# Fitting a helical minibinder to a barstar domain protein

The binder covered a surface built from helices and loops, where tryptophans and a phenylalanine lay beside small residues, exposed backbone and scattered charges. That surface belonged to our target, a barstar (barnase inhibitor) domain-containing protein from Actinomycetes.

The target sequence: MASGPDALDRRYGQGVRTDRQGRADQPWQRRWTWNRGILDLWFTGRPTEPNLWARYDRRLRHEWAGVAPAHRQFDVPDQPAGTAFDLDGRFVTDVEGFYCAIGEAINGPGGYFGWNLDALHDRLRGRWGAQAPFRLVWHASAVARQHLVAGYDRHRNAPAVTLDSLLQMFAEHGVEVDLR

The starting binder, 66 residues long: NKRIHVLRVFFKQKSGDAGKENAGDPDVLRRLREISRQLGAATTPAEAWEAVRAFEEVEAEVARRR

Co-folded model of the target and the binder:
């Protein structure tokens, strides 16, 4: 058990200071190694606790959401139409956090429901835990209200995804959002 | 093999981003396709990790150009 991951780490897992300090030493070194904490969790199975992603910065949250499909259960039916899902909004301080949180709201710890807007749109069509129409109970939504605001998102080099833009997209696709 | 599957999912997500960022660079796109074939053919974790290392080399090279 321990020999496999350790051996691979010695071959591939060295020298990435950016993950530990939250910044790149130089732009070209940002992904010299895979994030071992995230991969170790997924190698041993799906996470069993929610919000493990909340400790990460935006880059690692994006990686968390991106690897989350690895444990999709093939052919598991969506929850019934009209199901209410509880989204834990306490740590949704950026759009990457939103994707992590909604993935867990619908599919449980380590769950996936898209990692960007295109993927989220595709997920609303079904076969990934829920299909519209459904209800989303967004707890602690004031956090997203404060952080997902208009402007330019330098991390993504794109206009910011705002809470209001997410709510509009949900309304357009038959997702009723209850902000709490 | 769960480890190979996890690496394939990770590569698919990361290479999609890299392909969009480098849509105008045929050499990068060709290298991403070759790595995809290598990872798809992997039957051991060591083979899968070789594909991951190749991807990291492409990312490092692209990052130096920007």
């Amino acid at each position: 058990m321990a020999s496999g991951p350790d051996a691979l780490d010695r071959r591939y897992g060295q020298g990435v200071r950016t993950d530990r300090q939250g910044r790149a030493d130089q732009p070209w070194q940002r992904r010299w190694t895979w994030n071992r904490g995230i991969l170790d969790l997924w190698f041993t199975g799906r996470p069993t606790e929610p919000n493990l992603w909340a400790r990460y910065d935006r880059r690692l949250r994006h990686e968390w959401a991106g690897v989350a499909p690895a444990h999709r259960q093939f052919d598991v039916p969506d929850q019934p139409a009209g199901t209410a899902f509880d989204l834990d909004g306490r740590f949704v301080t950026d759009v990457e956090g939103f994707y992590c949180a909604i993935g867990e709201a619908i599919n449980g710890p380590g769950g996936y429901f898209g990692w960007n807007l295109d993927a989220l749109h595709d997920r609303l069509r079904g076969r990934w835990g829920a299909q519209a129409p459904f209800r989303l109970v967004w707890h602690a939504s004031a956090v997203a209200r404060q952080h997902l605001v208009a402007g330019y998102d330098r991390h993504r080099n794109a206009p910011a995804v705002t809470l209001d833009s997410l709510l509009q997209m949900f309304a357009e696709h038959g997702v009723e959002v209850d902000l709490r | 093999n769960k480890r190979i599957h996890v690496l394939r999912v990770f590569f698919k997500q990361k290479s999609g981003d890299a392909g969009k960022e480098n849509a105008g660079d045929p050499d990068v796109l060709r290298r991403l396709r070759e790595i995809s074939r290598q990872l798809g053919a992997a039957t051991t974790p060591a083979e899968a990790w070789e594909a991951v290392r190749a991807f990291e080399e492409v990312e490092a090279e692209v990052a130096r150009r920007r």

The binder met the target with its first and third helices. Every structure and outcome here was computed, and nothing was measured at the bench.

## The middle of the first helix

We began with isoleucine in place of binder Phe11, which had no lasting contact with the target. Predicted binding hardly changed, so the starting design remained the running best. The mutant could not be placed reliably, leaving no contacts to interpret.

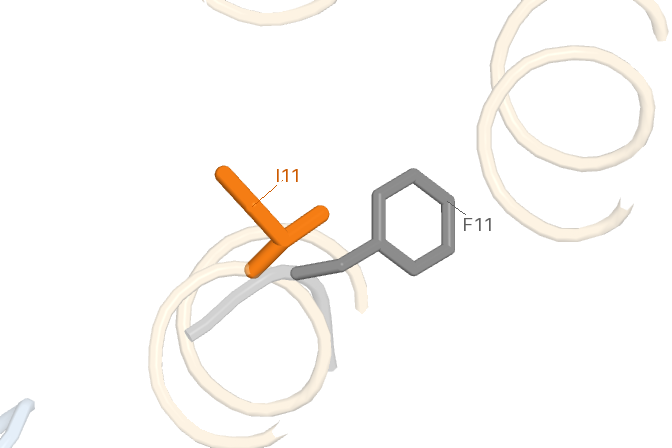
Isoleucine in place of binder Phe11, with the old side chain gray and the new one orange; target residues, blue in close-ups, are too distant to appear here. The close-ups each come from a single predicted structure, whose polar contacts are dashed; a bond that most other predictions lack is treated as absent in the text.

Next came leucine in place of binder Gln13, which hydrogen-bonded to the backbone of target Gly66 and rested against target Trp115. This mutant was inferior by the score and was dropped. Its position was uncertain, but leucine's side chain cannot form that bond, a plausible cost.

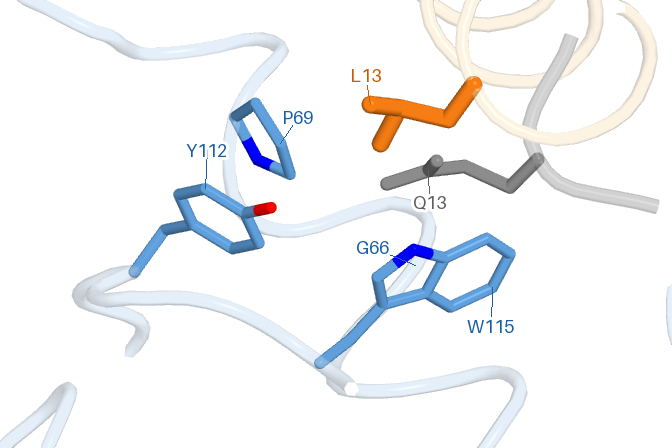
Leucine in place of binder Gln13, with target Gly66, Pro69, Tyr112 and Trp115.

What about asparagine in place of the same Gln13, keeping an amide to offer target Gly66? That too was predicted to diminish binding, and glutamine stayed. No dependable pose emerged; perhaps the amide, on a chain one carbon shorter, could not reach.

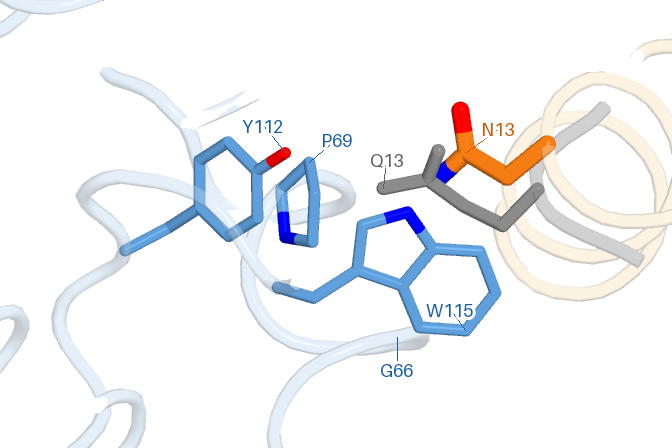
Asparagine in place of binder Gln13, with target Gly66, Pro69, Tyr112 and Trp115.

## The edges of the interface

Early in the third helix, a mutant carried glutamate in place of binder Pro45, which had no regular partner on the target. It was about level by the score and was not kept. The glutamate found no steady partner either, although the binder shifted, bringing its Phe55 onto target Trp32 and its Val6 off target Trp42.

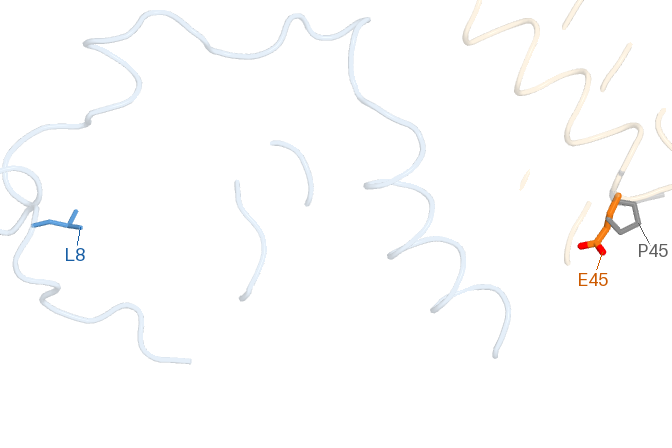
Glutamate in place of binder Pro45, with target Leu8.

Back on the first helix came glutamate in place of binder Asp17, which hydrogen-bonded to target His62 and leaned on target Trp115. The mutation was predicted to boost binding and entered the running best. Glutamate kept those contacts while the binder moved, and binder Lys20 gained a salt bridge to target Asp118. The longer side chain may have allowed that adjustment.

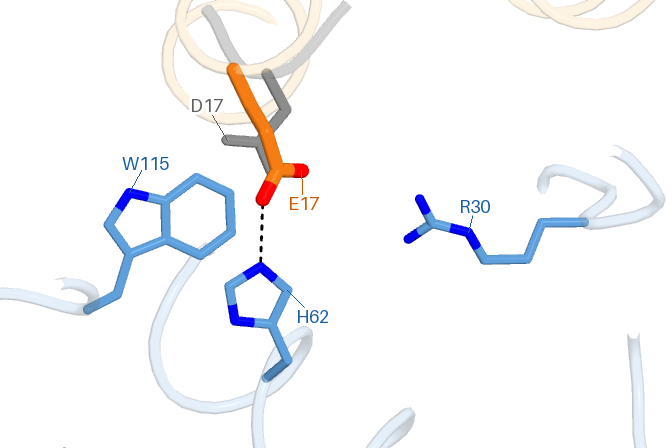
Glutamate in place of binder Asp17, with target Arg30, His62 and Trp115.

At that helix's beginning, we saw asparagine in place of binder Lys2, which only grazed target Phe43, Thr44 and Gly45. Superior by the score, this became the running best. The binder shifted again, and its Asn2 hydrogen-bonded to the backbone of target Phe43. A short amide probably suited this exposed backbone more than a long, flexible lysine did.

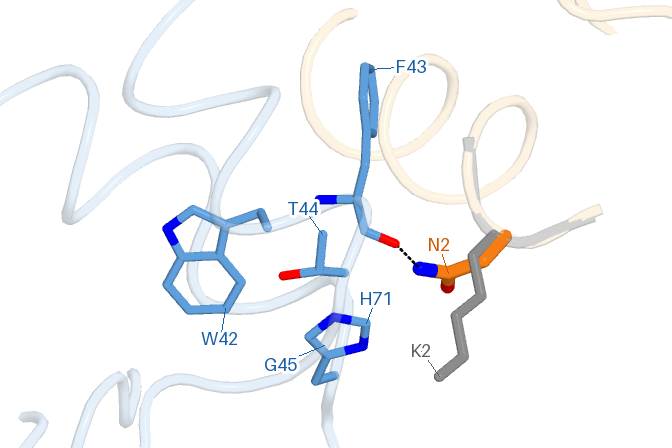
Asparagine in place of binder Lys2, the old binder overlaid on the new pose, with target Trp42, Phe43, Thr44 and Gly45.

## Around the target's aromatic side chains

The next mutant combined alanine in place of binder Phe10 with leucine in place of binder Ala18. The phenylalanine had nestled among target Trp34, Leu39, Glu63, Gly66 and Val67, while Ala18 touched target Trp32. Predicted binding stayed about the same, and the running best stood. Binder Ala10 reached only target Trp34, Leu18 made no stable contact, and in the shifted pose binder Asn2 gained a hydrogen bond to the backbone of target Trp42. The ring seemed dispensable, though compensation could have hidden its loss.

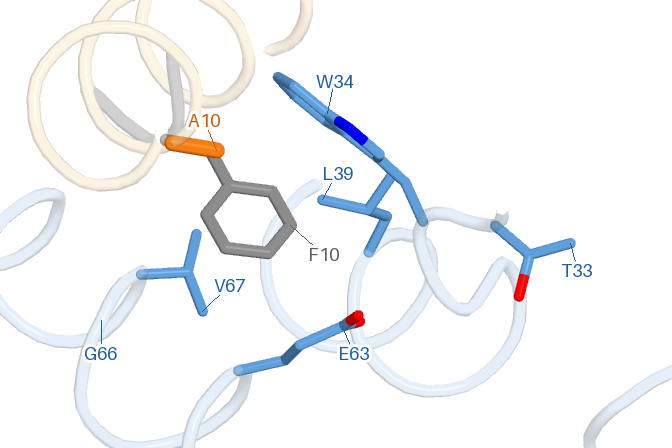
Alanine in place of binder Phe10, with target Trp34, Leu39, Glu63, Gly66 and Val67.

At the third helix's end came tryptophan in place of binder Ala63, which touched target Arg30, and alanine in place of binder Arg65, which had no consistent partner. The score scarcely distinguished this mutant from the running best, and neither mutation was kept. Binder Trp63 lay against target Trp28, Ala65 brushed target Arg23, and Asn2 again reached the backbone of target Trp42. Extra bulk at this tip apparently offered little.

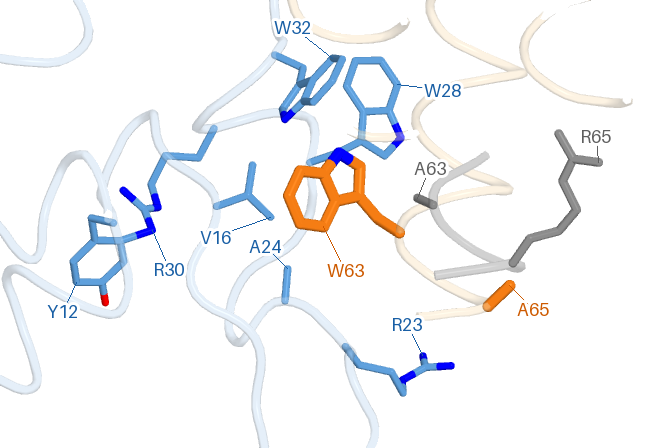
Tryptophan in place of binder Ala63 and alanine in place of Arg65, with target Arg23, Trp28 and Arg30.

Then came histidine in place of binder Asn2, the partner of target Phe43's backbone, with asparagine in place of binder Trp49, which covered target Arg36, Leu39 and Phe43. The pair was predicted to diminish binding and was discarded. Binder His2 bonded to the backbone of target Trp42 and touched target Phe43 and His71, but Asn49 held nothing steadily, and binder Val6 left target Ala70. Losing the tryptophan's broad face was the likelier cause, though it was not tested alone.

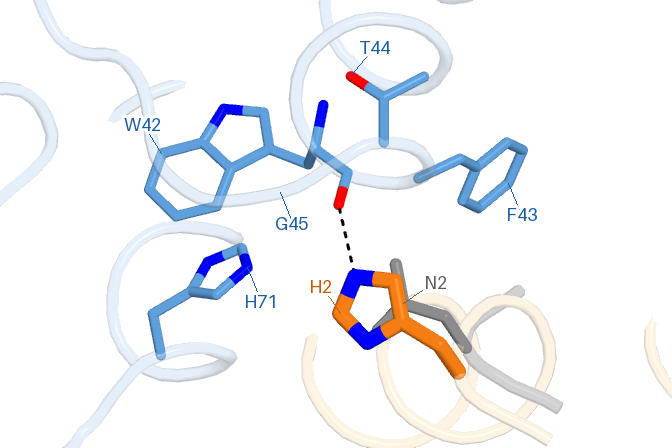
Histidine in place of binder Asn2, the old binder overlaid on the new pose, with target Trp42, Phe43 and His71.

Another mutant paired threonine in place of binder Val9, which sat on target Pro69 and Ala70, with methionine in place of binder Glu59, which lay along target Arg31 and Trp32. It was superior by the score, and both mutations were carried forward. Threonine kept valine's contacts, methionine rested on target Trp32, and binder Glu17 now touched that ring too. Methionine may have suited an aromatic neighbor, but the credit could not be divided.

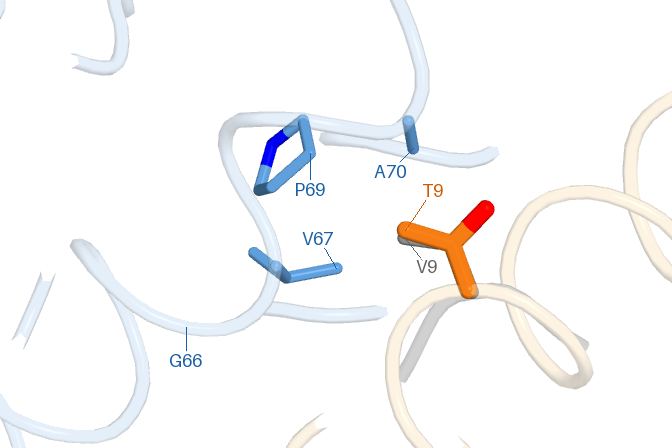
Threonine in place of binder Val9, with target Gly66, Val67, Pro69 and Ala70.

## Polar contacts along both helices

Leucine in place of binder Gln13 returned on this newer background, where glutamine hydrogen-bonded to target Tyr112 as well as the Gly66 backbone. The mutant was far inferior by the score, so glutamine remained. Leucine still fitted against target Gly66, Pro69 and Trp115, suggesting that nonpolar contact could not replace the hydrogen bonds.

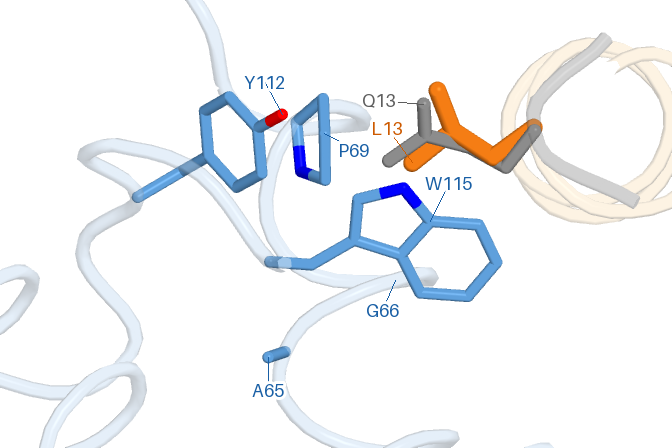
Leucine in place of binder Gln13, with target Gly66, Pro69, Tyr112 and Trp115.

Next were tyrosine in place of binder Asn2, still bonded to target Phe43's backbone, and glutamine in place of binder Glu56. That glutamate hydrogen-bonded to target Tyr12, touched target Trp34 and formed a salt bridge with target Arg17. Together they were predicted to diminish binding sharply, and were dropped. Without a trustworthy pose, crowding by tyrosine and loss of the salt bridge remained guesses.

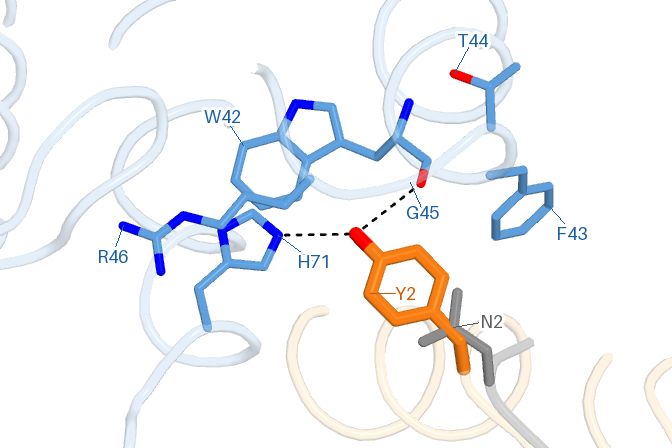
Tyrosine in place of binder Asn2, with target Trp42, Phe43, Gly45 and His71.

A broader mutant of the binder had arginine in place of Glu17, leucine in place of Ala18, histidine in place of Phe55 and isoleucine in place of Glu56. Glu17 had bonded to target Arg31 and His62, and Glu56 to target Tyr12 and Arg17. Ala18 and Phe55 had touched target Trp32, with Phe55 also on target Trp34. This mutant proved far inferior by the score and was set aside. Its placement was unreliable; a positive charge facing target Arg31 may have hurt, but no mutation was isolated.

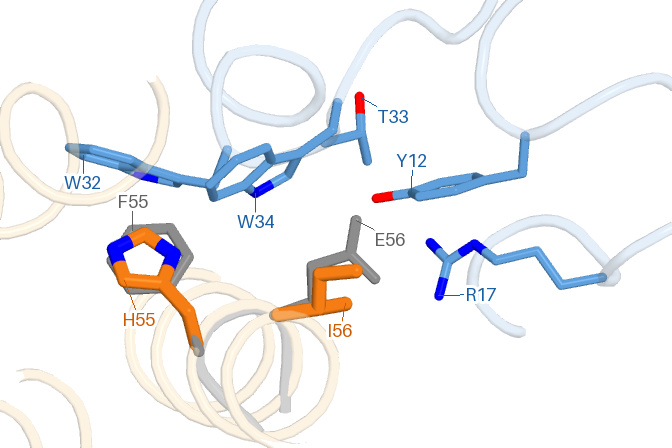
Isoleucine in place of binder Glu56 and histidine in place of Phe55, overlaid on the earlier design's pose, with target Tyr12, Arg17, Trp32 and Trp34.

## Around target Trp34

We returned to the first helix with leucine in place of binder Phe10, whose ring touched target Trp34, Leu39, Glu63, Gly66 and Val67. The change was predicted to boost binding and joined the running best. Leucine kept those neighbors except Leu39, while binder Val6 lost target Ala70. The contacts did not explain the gain, though a smaller hydrophobic group may have fitted more comfortably.

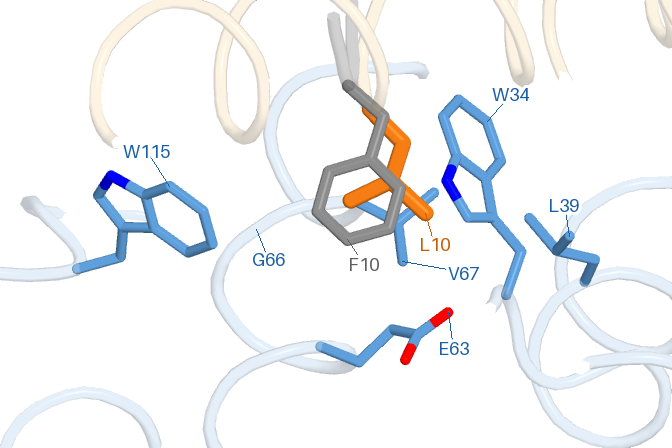
Leucine in place of binder Phe10, with target Trp34, Leu39, Glu63, Gly66 and Val67.

The binder then received tyrosine in place of Phe11, aspartate in place of Arg53, glutamine in place of Glu56 and lysine in place of Ala60. Phe11 now touched target Trp34, Glu56 lay against target Thr33 and Trp34 and bonded to the latter's backbone, and the others lacked steady partners. The combination was superior by the score and was kept.

Binder Tyr11 stayed on target Trp34, and Lys60 met target Trp28. Asp53 formed a salt bridge with target Arg11 and a hydrogen bond with target Tyr12, while Gln56 hydrogen-bonded to target Trp34 and the Trp32 backbone. Binder Lys14 also gained a bond to target Thr33's backbone, and binder Trp49 one to target Asp9. The charge reversal at position 53 plausibly helped, but the gain belonged to the whole set. Glutamine's presence here cast suspicion on Tyr2 in their earlier pairing.

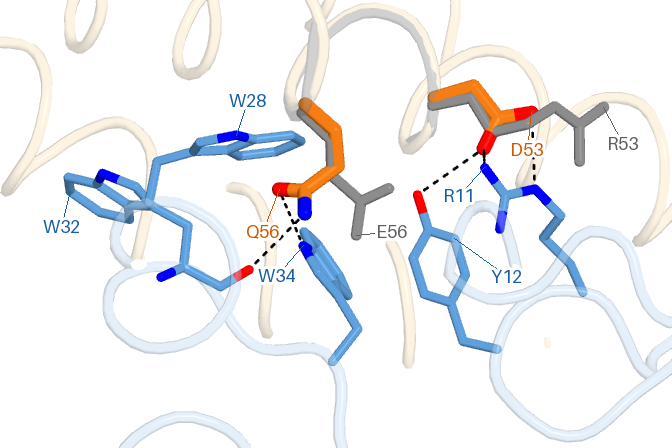
Glutamine in place of binder Glu56 and aspartate in place of Arg53, the old binder overlaid on the new pose, with target Arg11, Tyr12, Trp28, Trp32 and Trp34.

## The whole interface

That mutant was the overall best, far superior to the start by the score, with a confidently predicted interface. It carried Asn2, Thr9, Leu10, Tyr11, Glu17, Asp53, Gln56, Met59 and Lys60.

Its sequence: NNRIHVLRTLYKQKSGEAGKENAGDPDVLRRLREISRQLGAATTPAEAWEAVDAFQEVMKEVARRR

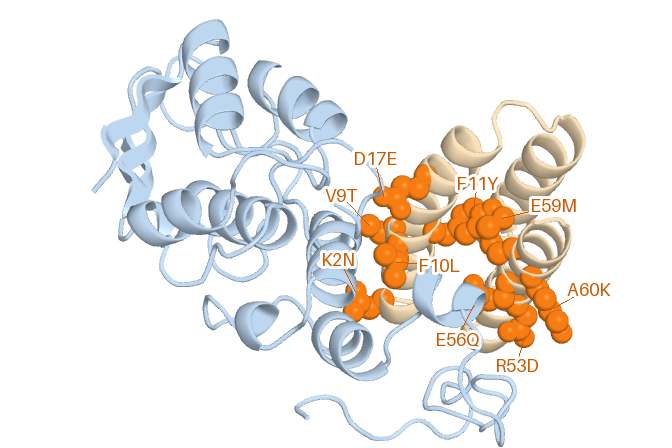
The final complex, with the target pale blue, the binder pale orange and side chains that differ from the start as orange spheres.

So what did this target want? On the binder's first helix, the predictions favored polar groups of suitable reach: asparagine at 2 for the backbone of target Phe43, glutamine at 13 for that of target Gly66, and glutamate at 17 beside target His62 and Arg31. Between them, they favored a medium-sized hydrophobic residue at 10.

On the third helix, where the evidence came from combined mutations, they favored binder Trp49 over target Leu39 and Phe43, nonpolar side chains at 55 and 59 against target Trp32, an acid at 53 facing target Arg11, and a hydrogen-bonding residue at 56. They argued against shortening binder Gln13 or making it nonpolar and, less certainly, against a bulky ring at 2, a positive charge at 17 or a small polar residue at 49.